# Mutating a nanobody against a bacterial DUF4258 domain-containing protein

The target, a DUF4258 domain-containing protein: MSNAAKKLSKQVLRSSGRTAANNLAEQLFMKQVKSNPLSGAKHLKNIIMNDSRWLASKGWIKMEQTKILKNGSKVVIHFVYNTITRKTADFKFK

The starting nanobody, numbered sequentially along its chain: QVQLVESGGGLAKPGGSLRLSCVATGTIISKYLTGWYRQAPGKDRELVAEIFISGSTHYADSVKGRFTISRDDAKNAVYLQMSDLKSEDTAVYYCNITDTRSVAYGGNFYSYWGQGTRVTVSS

Backbone model:
Amino acid sequence: MSNAAKKLSKQVLRSSGRTAANNLAEQLFMKQVKSNPLSGAKHLKNIIMNDSRWLASKGWIKMEQTKILKNGSKVVIHFVYNTITRKTADFKFK
Amino acid sequence: QVQLVESGGGLAKPGGSLRLSCVATGTIISKYLTGWYRQAPGKDRELVAEIFISGSTHYADSVKGRFTISRDDAKNAVYLQMSDLKSEDTAVYYCNITDTRSVAYGGNFYSYWGQGTRVTVSS
């Protein structure tokens, strides 16, 4: 792949992540996370913030909430949090 | 009647260490986003370090690797261990706890602040 194609491919991968819930448990958890995103969330320190919408230089950090369902499966939601403005965005299942 | 009582500020030499403490009364500190801010004369207040409800941490780039935030749930306290102090660290340091349950407060974050403790780093 050319360098331009590799750069475009990396941009597409950085925007990846699912926004649609696959089932009711995921739907309810996303609703809960969006209503109170920082309760139980952890900062993902090892993530490079190179999406131009969410630059670390502008105060953005990546956050994660996790829920273990009754059947033992794990639902993971990532989002971005701005440490300056205290806004949240880009909620996705992982 | 949430109150934050700060201590540990003072005078330090460059390269020295100080430990700031903040004890909360009237609430349980582990329910909050908790952090330290500082304000130097003529500058805006800036975030130094914060510890999320989960226990994960975030640091300003200017203090990363030199300062460590921790929380002691049994003592209802948050600490800032400051090492390798520099003159640029001179400021009034404020303890902050923030209630991030937006539904409970009409969609706005609610914060409580300590009175501040002065840290002076001089040669």

Every structure and binding effect described here is a computational prediction, not a measurement.

## Design 1: S56R

Our model suggests that S56R severely hinders recognition of the target. In the starting nanobody, our first reference, S56 of CDR2 packs against target K42 and hydrogen-bonds to the backbone of H43. The arginine variant has no reliable docked structure. A long, positive side chain probably fits poorly where a small serine lies against a lysine-bearing loop.

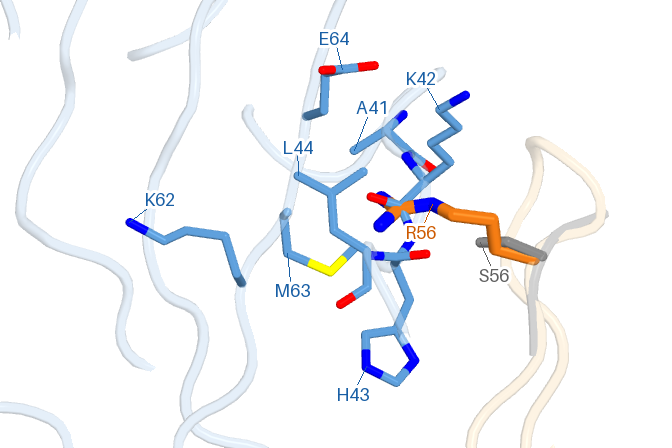
S56R laid onto the reference pose near target K42 and H43, with the old side chain gray, the new one orange and target residues blue. Dashes in these pictures mark polar contacts in a single prediction; the text goes by what most predictions agree on, which may be fewer bonds.

## Design 2: F52Y+T98E

When F52Y+T98E is applied, predicted binding weakens sharply. Binder F52 in CDR2 rests on the target's strand residues I61, M63 and Y81, while T98 in CDR3 packs against and hydrogen-bonds to target R86. The variant cannot be placed with confidence. A tyrosine hydroxyl may be unwelcome on that hydrophobic patch, or glutamate may be too long despite its complementary charge.

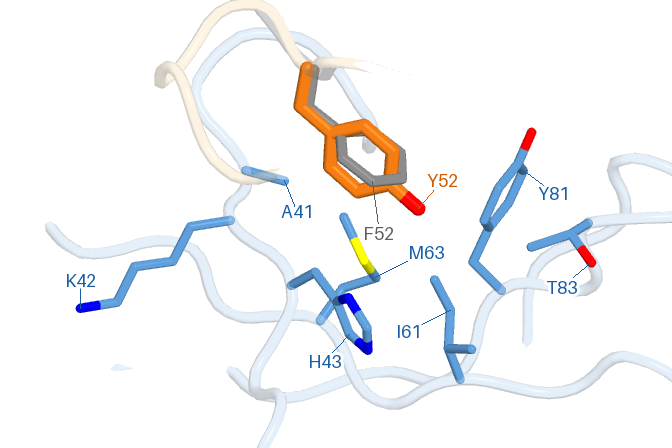
F52Y laid onto the reference pose, with target I61, M63 and Y81.

## Design 3: T57G+R101N+S102Q

In this binder, T57G+R101N+S102Q is predicted to reduce binding. T57 in CDR2 hydrogen-bonds to target K45 and, through its backbone, to H43. In CDR3, R101 lies against target N36 and S102 grazes S35. Glycine removes a hydroxyl and could loosen CDR2, but with three mutations and an uncertain pose, the cause stays open.

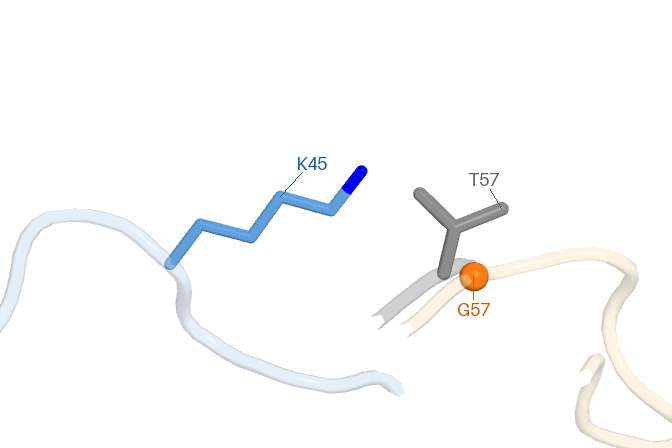
T57G beside target K45.

## Design 4: T100M

Binding-wise, the T100M variant is predicted to be impaired. T100 in CDR3 packs against L38 in a target loop. Methionine might seem a natural partner for leucine, yet no dependable pose emerges. This single mutation suggests that the site suits a short, branched, polar side chain better than a long, greasy one.

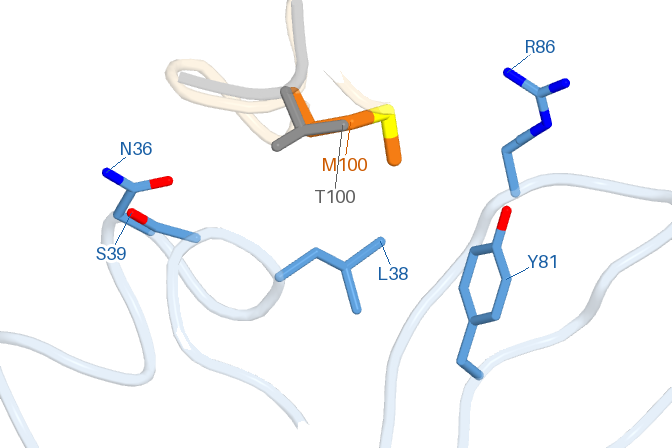
T100M with target N36, L38 and S39.

## Design 5: I53G+S56R

The predicted affinity of the I53G+S56R variant, set against the reference, comes out far behind. Glycine strips away the CDR2 side chain that leans on target S39, and arginine again replaces the serine beside target K42 and H43. The binding mode is unresolved. Since S56R was very costly alone, we learn little about I53G.

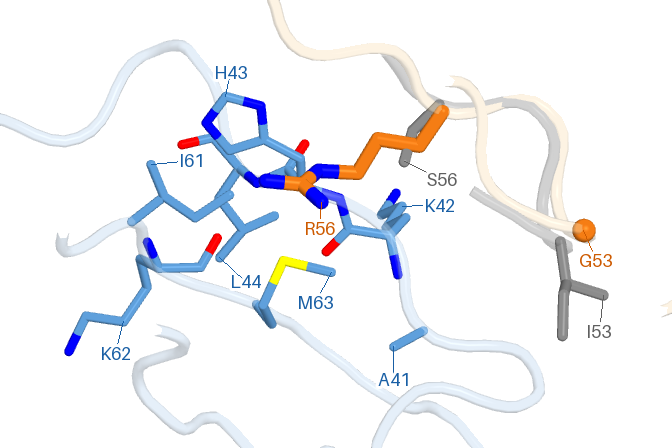
S56R and I53G laid onto the reference pose, near target A41, K42 and H43.

## Design 6: F109Y

If F109Y is introduced into the binder, binding is expected to improve. F109 in CDR3 packs against target R86, and tyrosine does the same. Its hydroxyl may suit the polar surroundings of an arginine, but no new hydrogen bond appears, so the contacts do not explain the gain. This design becomes the reference.

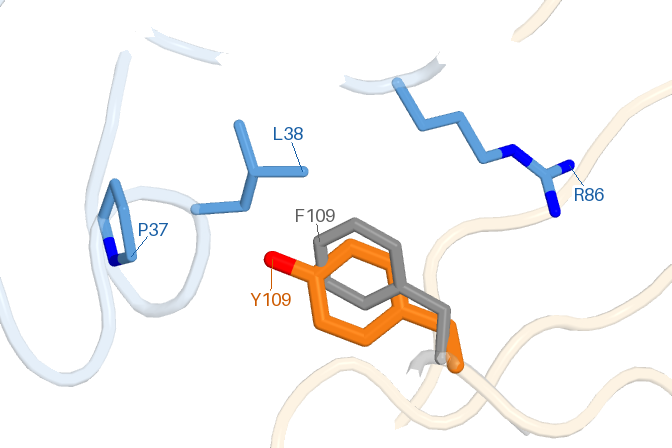
F109Y with target P37, L38 and R86.

## Design 7: T57L+H58Y+T100Y

Our model suggests that T57L+H58Y+T100Y greatly hinders recognition. In the reference, binder T57 hydrogen-bonds to target H43 and K45, its CDR2 neighbor H58 nestles against target H43, I61 and T83, and T100 meets target L38. All three side chains grow, and the pose becomes unreliable. Crowding or the loss of the threonine hydroxyls could be responsible.

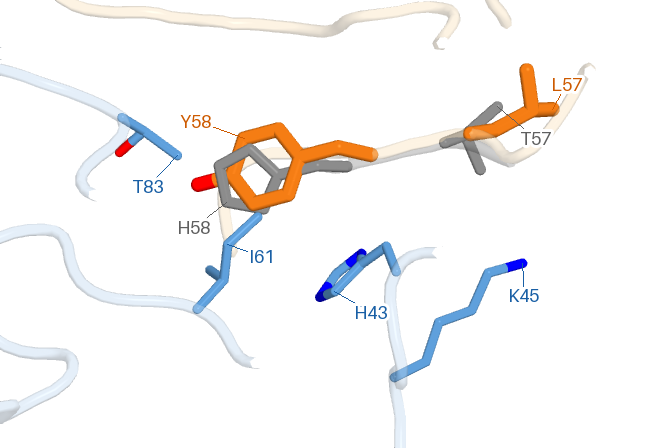
H58Y and T57L with target H43, K45, I61 and T83.

## Design 8: L33M+S54I

With L33M+S54I applied, the modelled interaction weakens considerably. L33 in CDR1 only brushes target L38 and Y81, whereas S54 in CDR2 hydrogen-bonds to the backbone of target A41. No convincing complex is found. Isoleucine has no hydroxyl to offer that backbone, a plausible cost, although L33M may also contribute.

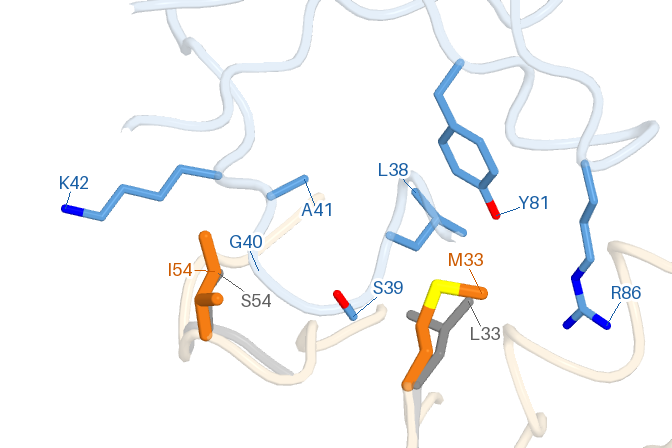
S54I and L33M laid onto the reference pose, with target L38, A41 and Y81.

## Design 9: I53V+T100I+Y109I

In this binder, I53V+T100I+Y109I cuts predicted binding steeply. Binder I53 now only skims target L38 and S39, while T100 rests on L38 and Y109 on R86. The variant's placement is uncertain. It gives up both the hydroxyl at 100 and the flat ring against the target's arginine, and either could matter.

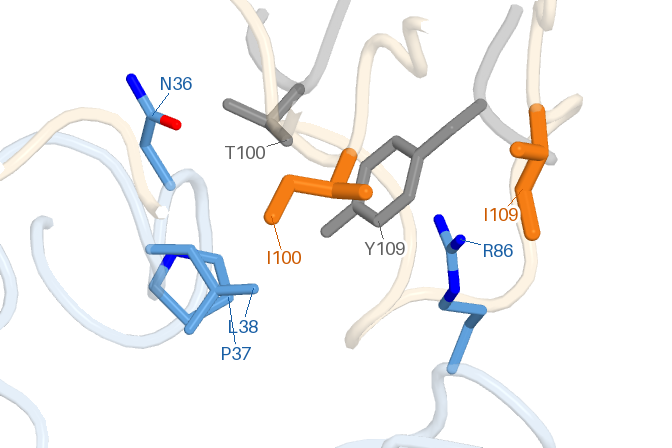
Y109I and T100I with target N36, P37, L38 and R86.

## Design 10: E50D+T57S+S111Y

Binding-wise, the E50D+T57S+S111Y variant is badly impaired in the model. E50 in CDR2 lies at the edge of target Y81 and T83, T57 bonds to target H43 and K45, and S111 in CDR3 hydrogen-bonds to target R86. The first two mutations are conservative, while tyrosine brings considerable bulk toward the arginine. Without a trustworthy pose, none can be singled out.

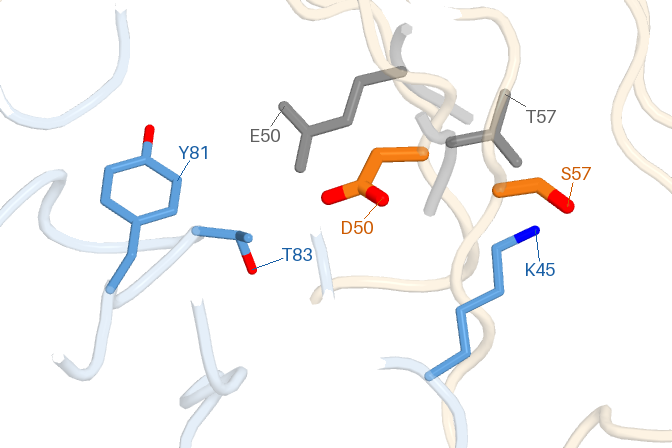
T57S and E50D with target K45, Y81 and T83.

## Design 11: H58Y+S111E

The computed affinity of the H58Y+S111E variant comes out ahead of the reference. Tyrosine at 58 keeps histidine's target partners, H43, I61 and T83. Glutamate at 111 turns a hydrogen bond with target R86 into a salt bridge. Elsewhere, binder I53 settles against target S39 and T100 gains a hydrogen bond to N36, while F52 leaves I61.

Charge pairing is an appealing explanation, though neither mutation is tested alone. Both carry forward into the new reference.

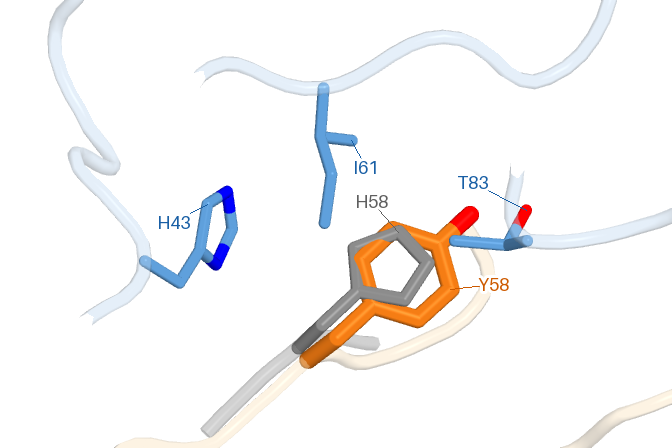
H58Y with target H43, I61 and T83.

## Design 12: F52M+S54G+T100L

If F52M+S54G+T100L is introduced, binding is expected to fall steeply. Binder F52 now covers target L38, M63 and Y81, S54 bonds to the A41 backbone, and T100 both touches L38 and bonds to N36. The variant, which does not dock convincingly, lacks an aromatic ring and two hydroxyls. Those losses probably add up.

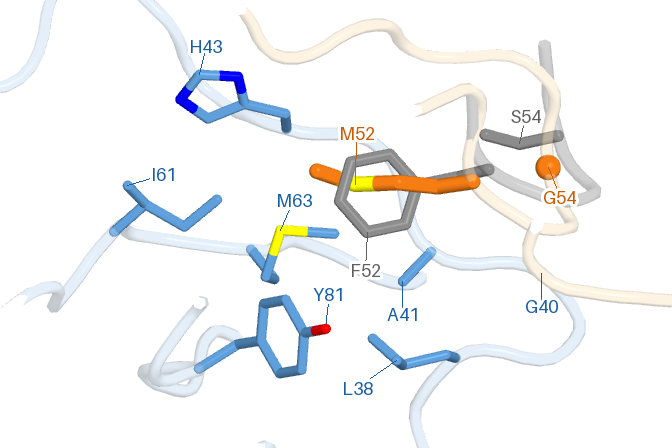
F52M and S54G laid onto the reference pose, with target L38, A41, M63 and Y81.

## Design 13: V103I

Our model suggests that V103I enhances recognition of the target. V103 in CDR3 packs against target L38 and R86, and isoleucine keeps both while reaching Y81. The extra carbon probably fills the space better without sacrificing valine's branched shape. Binder F52 also gains contact with target H43, and Y105 bonds to the S35 backbone, while Y109 slips off R86. This design becomes the reference.

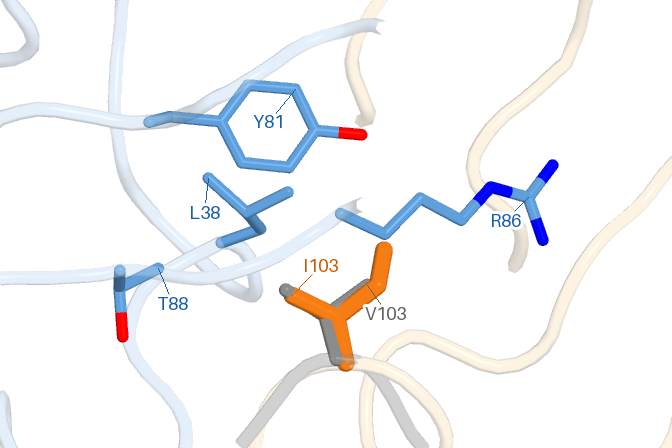
V103I with target L38, Y81 and R86.

## Design 14: N96K+I103F+E111T

When N96K+I103F+E111T is applied, predicted binding weakens dramatically. N96 in CDR3 makes only glancing contact with target R86, and lysine puts a like charge close to it. Threonine at 111 loses the salt bridge and finds no steady partner. Phenylalanine at 103 trades target L38, Y81 and R86 for P37.

Binder Y109 returns to target R86, but the hydrogen bonds from T100 and Y105 disappear. Replacing attraction with repulsion around the arginine is a likely cause, mixed with the altered packing.

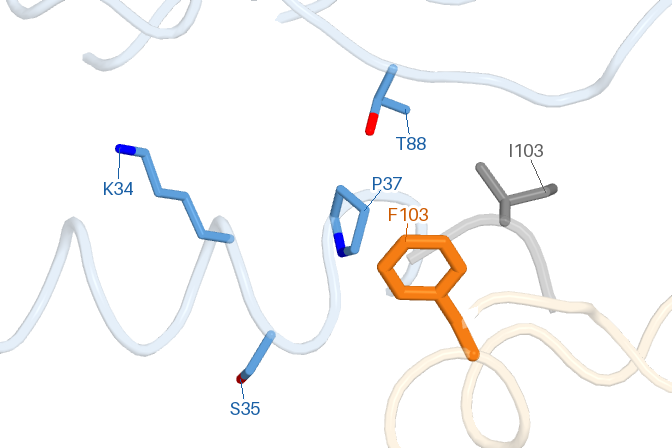
I103F with target K34, S35 and P37, the old binder laid onto the new pose.

## Design 15: I53P+S54T+Y58H

In this binder, I53P+S54T+Y58H boosts predicted binding. Proline at 53 keeps the contact with target S39 and may stiffen CDR2. Threonine at 54 retains serine's hydrogen bond to the target's A41 backbone and adds packing against G40 and A41. Unlike the isoleucine and glycine tried there, it preserves a hydroxyl. Position 58 reverts to histidine with the same partners.

Binder A104 now lies against target S35 and P37, while the F52–H43, I103–Y81 and Y105–S35 contacts (binder residue first) are lost. The credit cannot be divided, and all three mutations enter the new reference.

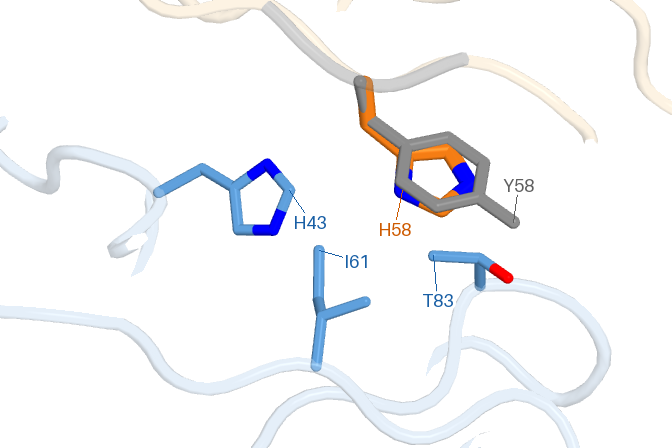
Y58H with target H43, I61 and T83.

## Design 16: F52V+Y105V+Y109F

Binding-wise, the F52V+Y105V+Y109F variant is predicted to be heavily impaired. Binder F52 sits on target L38, M63 and Y81, whereas in CDR3, Y105 just grazes target S35 and Y109 grazes T85 and R86. No firm pose results. Shrinking the well-packed F52 is the main suspect, though this combination cannot establish that.

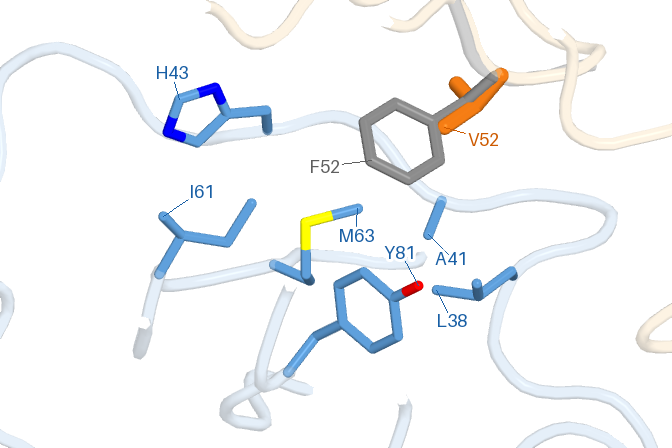
F52V laid onto the reference pose, with target L38, M63 and Y81.

## Design 17: A104G

The predicted affinity of the A104G variant comes out about even with the reference. A104 in CDR3 packs against target S35, in a helix, and P37. Glycine instead forms a backbone-to-backbone hydrogen bond with target R86. The new bond may offset the lost packing, and the reference keeps its alanine.

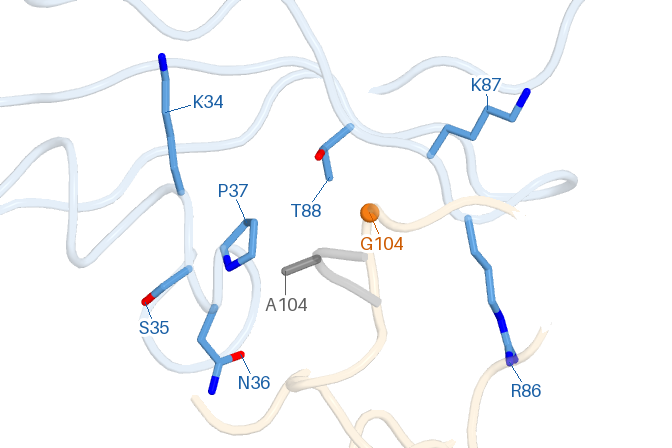
A104G with target S35, P37 and R86.

## Design 18: F52V

If F52V alone is introduced, binding is expected to weaken drastically. The variant has no credible pose, and valine is probably too short to span target L38, M63 and Y81 as phenylalanine does. This mutation would suffice to explain design 16. Alongside the poor designs carrying tyrosine or methionine here, it suggests a preference for a large, entirely nonpolar ring.

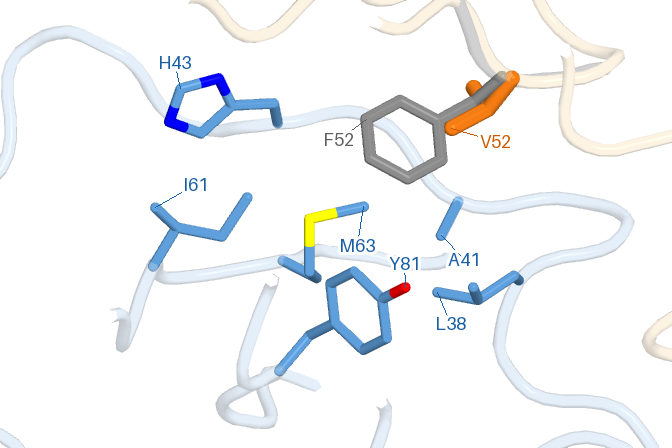
F52V laid onto the reference pose, with target L38, I61, M63 and Y81.

## Design 19: P53L+R101T+Y105F

Our model suggests that P53L+R101T+Y105F strongly hinders recognition. Binder P53 rests on target S39, R101 lightly touches S35 and N36, and Y105 lightly touches S35. The variant's pose is uncertain, and these modest contacts do not explain so large a loss. A change in loop shape is one possibility.

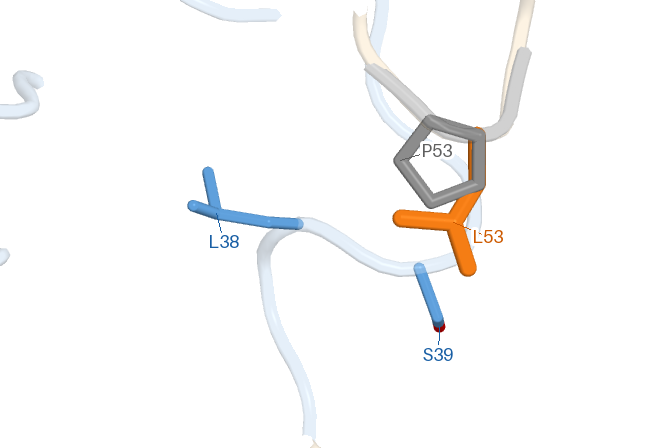
P53L laid onto the reference pose, with target L38 and S39.

## The resulting nanobody

Design 15 is the best overall, with a confidently modelled interface and predicted binding far better than at the start. It carries I53P+S54T+V103I+F109Y+S111E, position 58 having returned to histidine.

Its sequence: QVQLVESGGGLAKPGGSLRLSCVATGTIISKYLTGWYRQAPGKDRELVAEIFPTGSTHYADSVKGRFTISRDDAKNAVYLQMSDLKSEDTAVYYCNITDTRSIAYGGNYYEYWGQGTRVTVSS

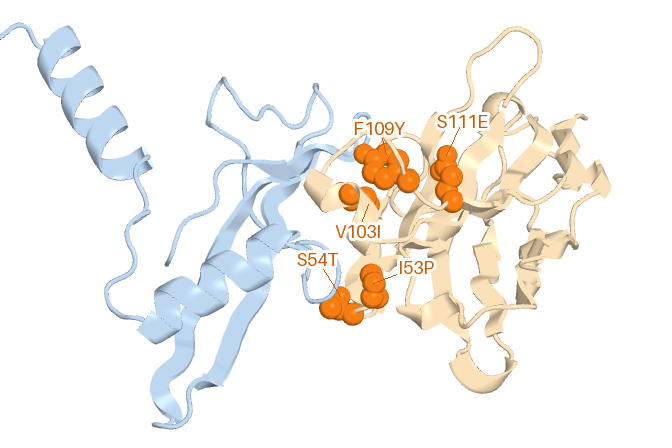
The whole final complex, with the target pale blue, the binder pale orange and side chains that differ from the start as orange spheres.

## What this target wants

Around target R86, the predictions favor polar and acidic partners. Binder E111 forms a salt bridge, while N96, T98 and framework Y37 supply hydrogen bonds. Placement seems to matter, since the design with glutamate at 98 fares poorly, as does the one that adds lysine at 96 and removes E111.

On the target's L38, M63 and Y81 patch, they favor phenylalanine at binder position 52, with isoleucine at 103 also covering L38. Binder position 58 accommodates histidine or tyrosine against target H43, I61 and T83. Tyrosine at 109 is preferred to phenylalanine when introduced, though it ends up peripheral, and 104 accepts alanine or glycine.

Along the target loop from N36 to K45, they favor compact side chains, mostly with hydroxyls: binder T54, S56, T57 and T100, with P53 against target S39. The clearest things to avoid, each predicted to cost binding on its own, are arginine at 56, valine at 52 and methionine at 100.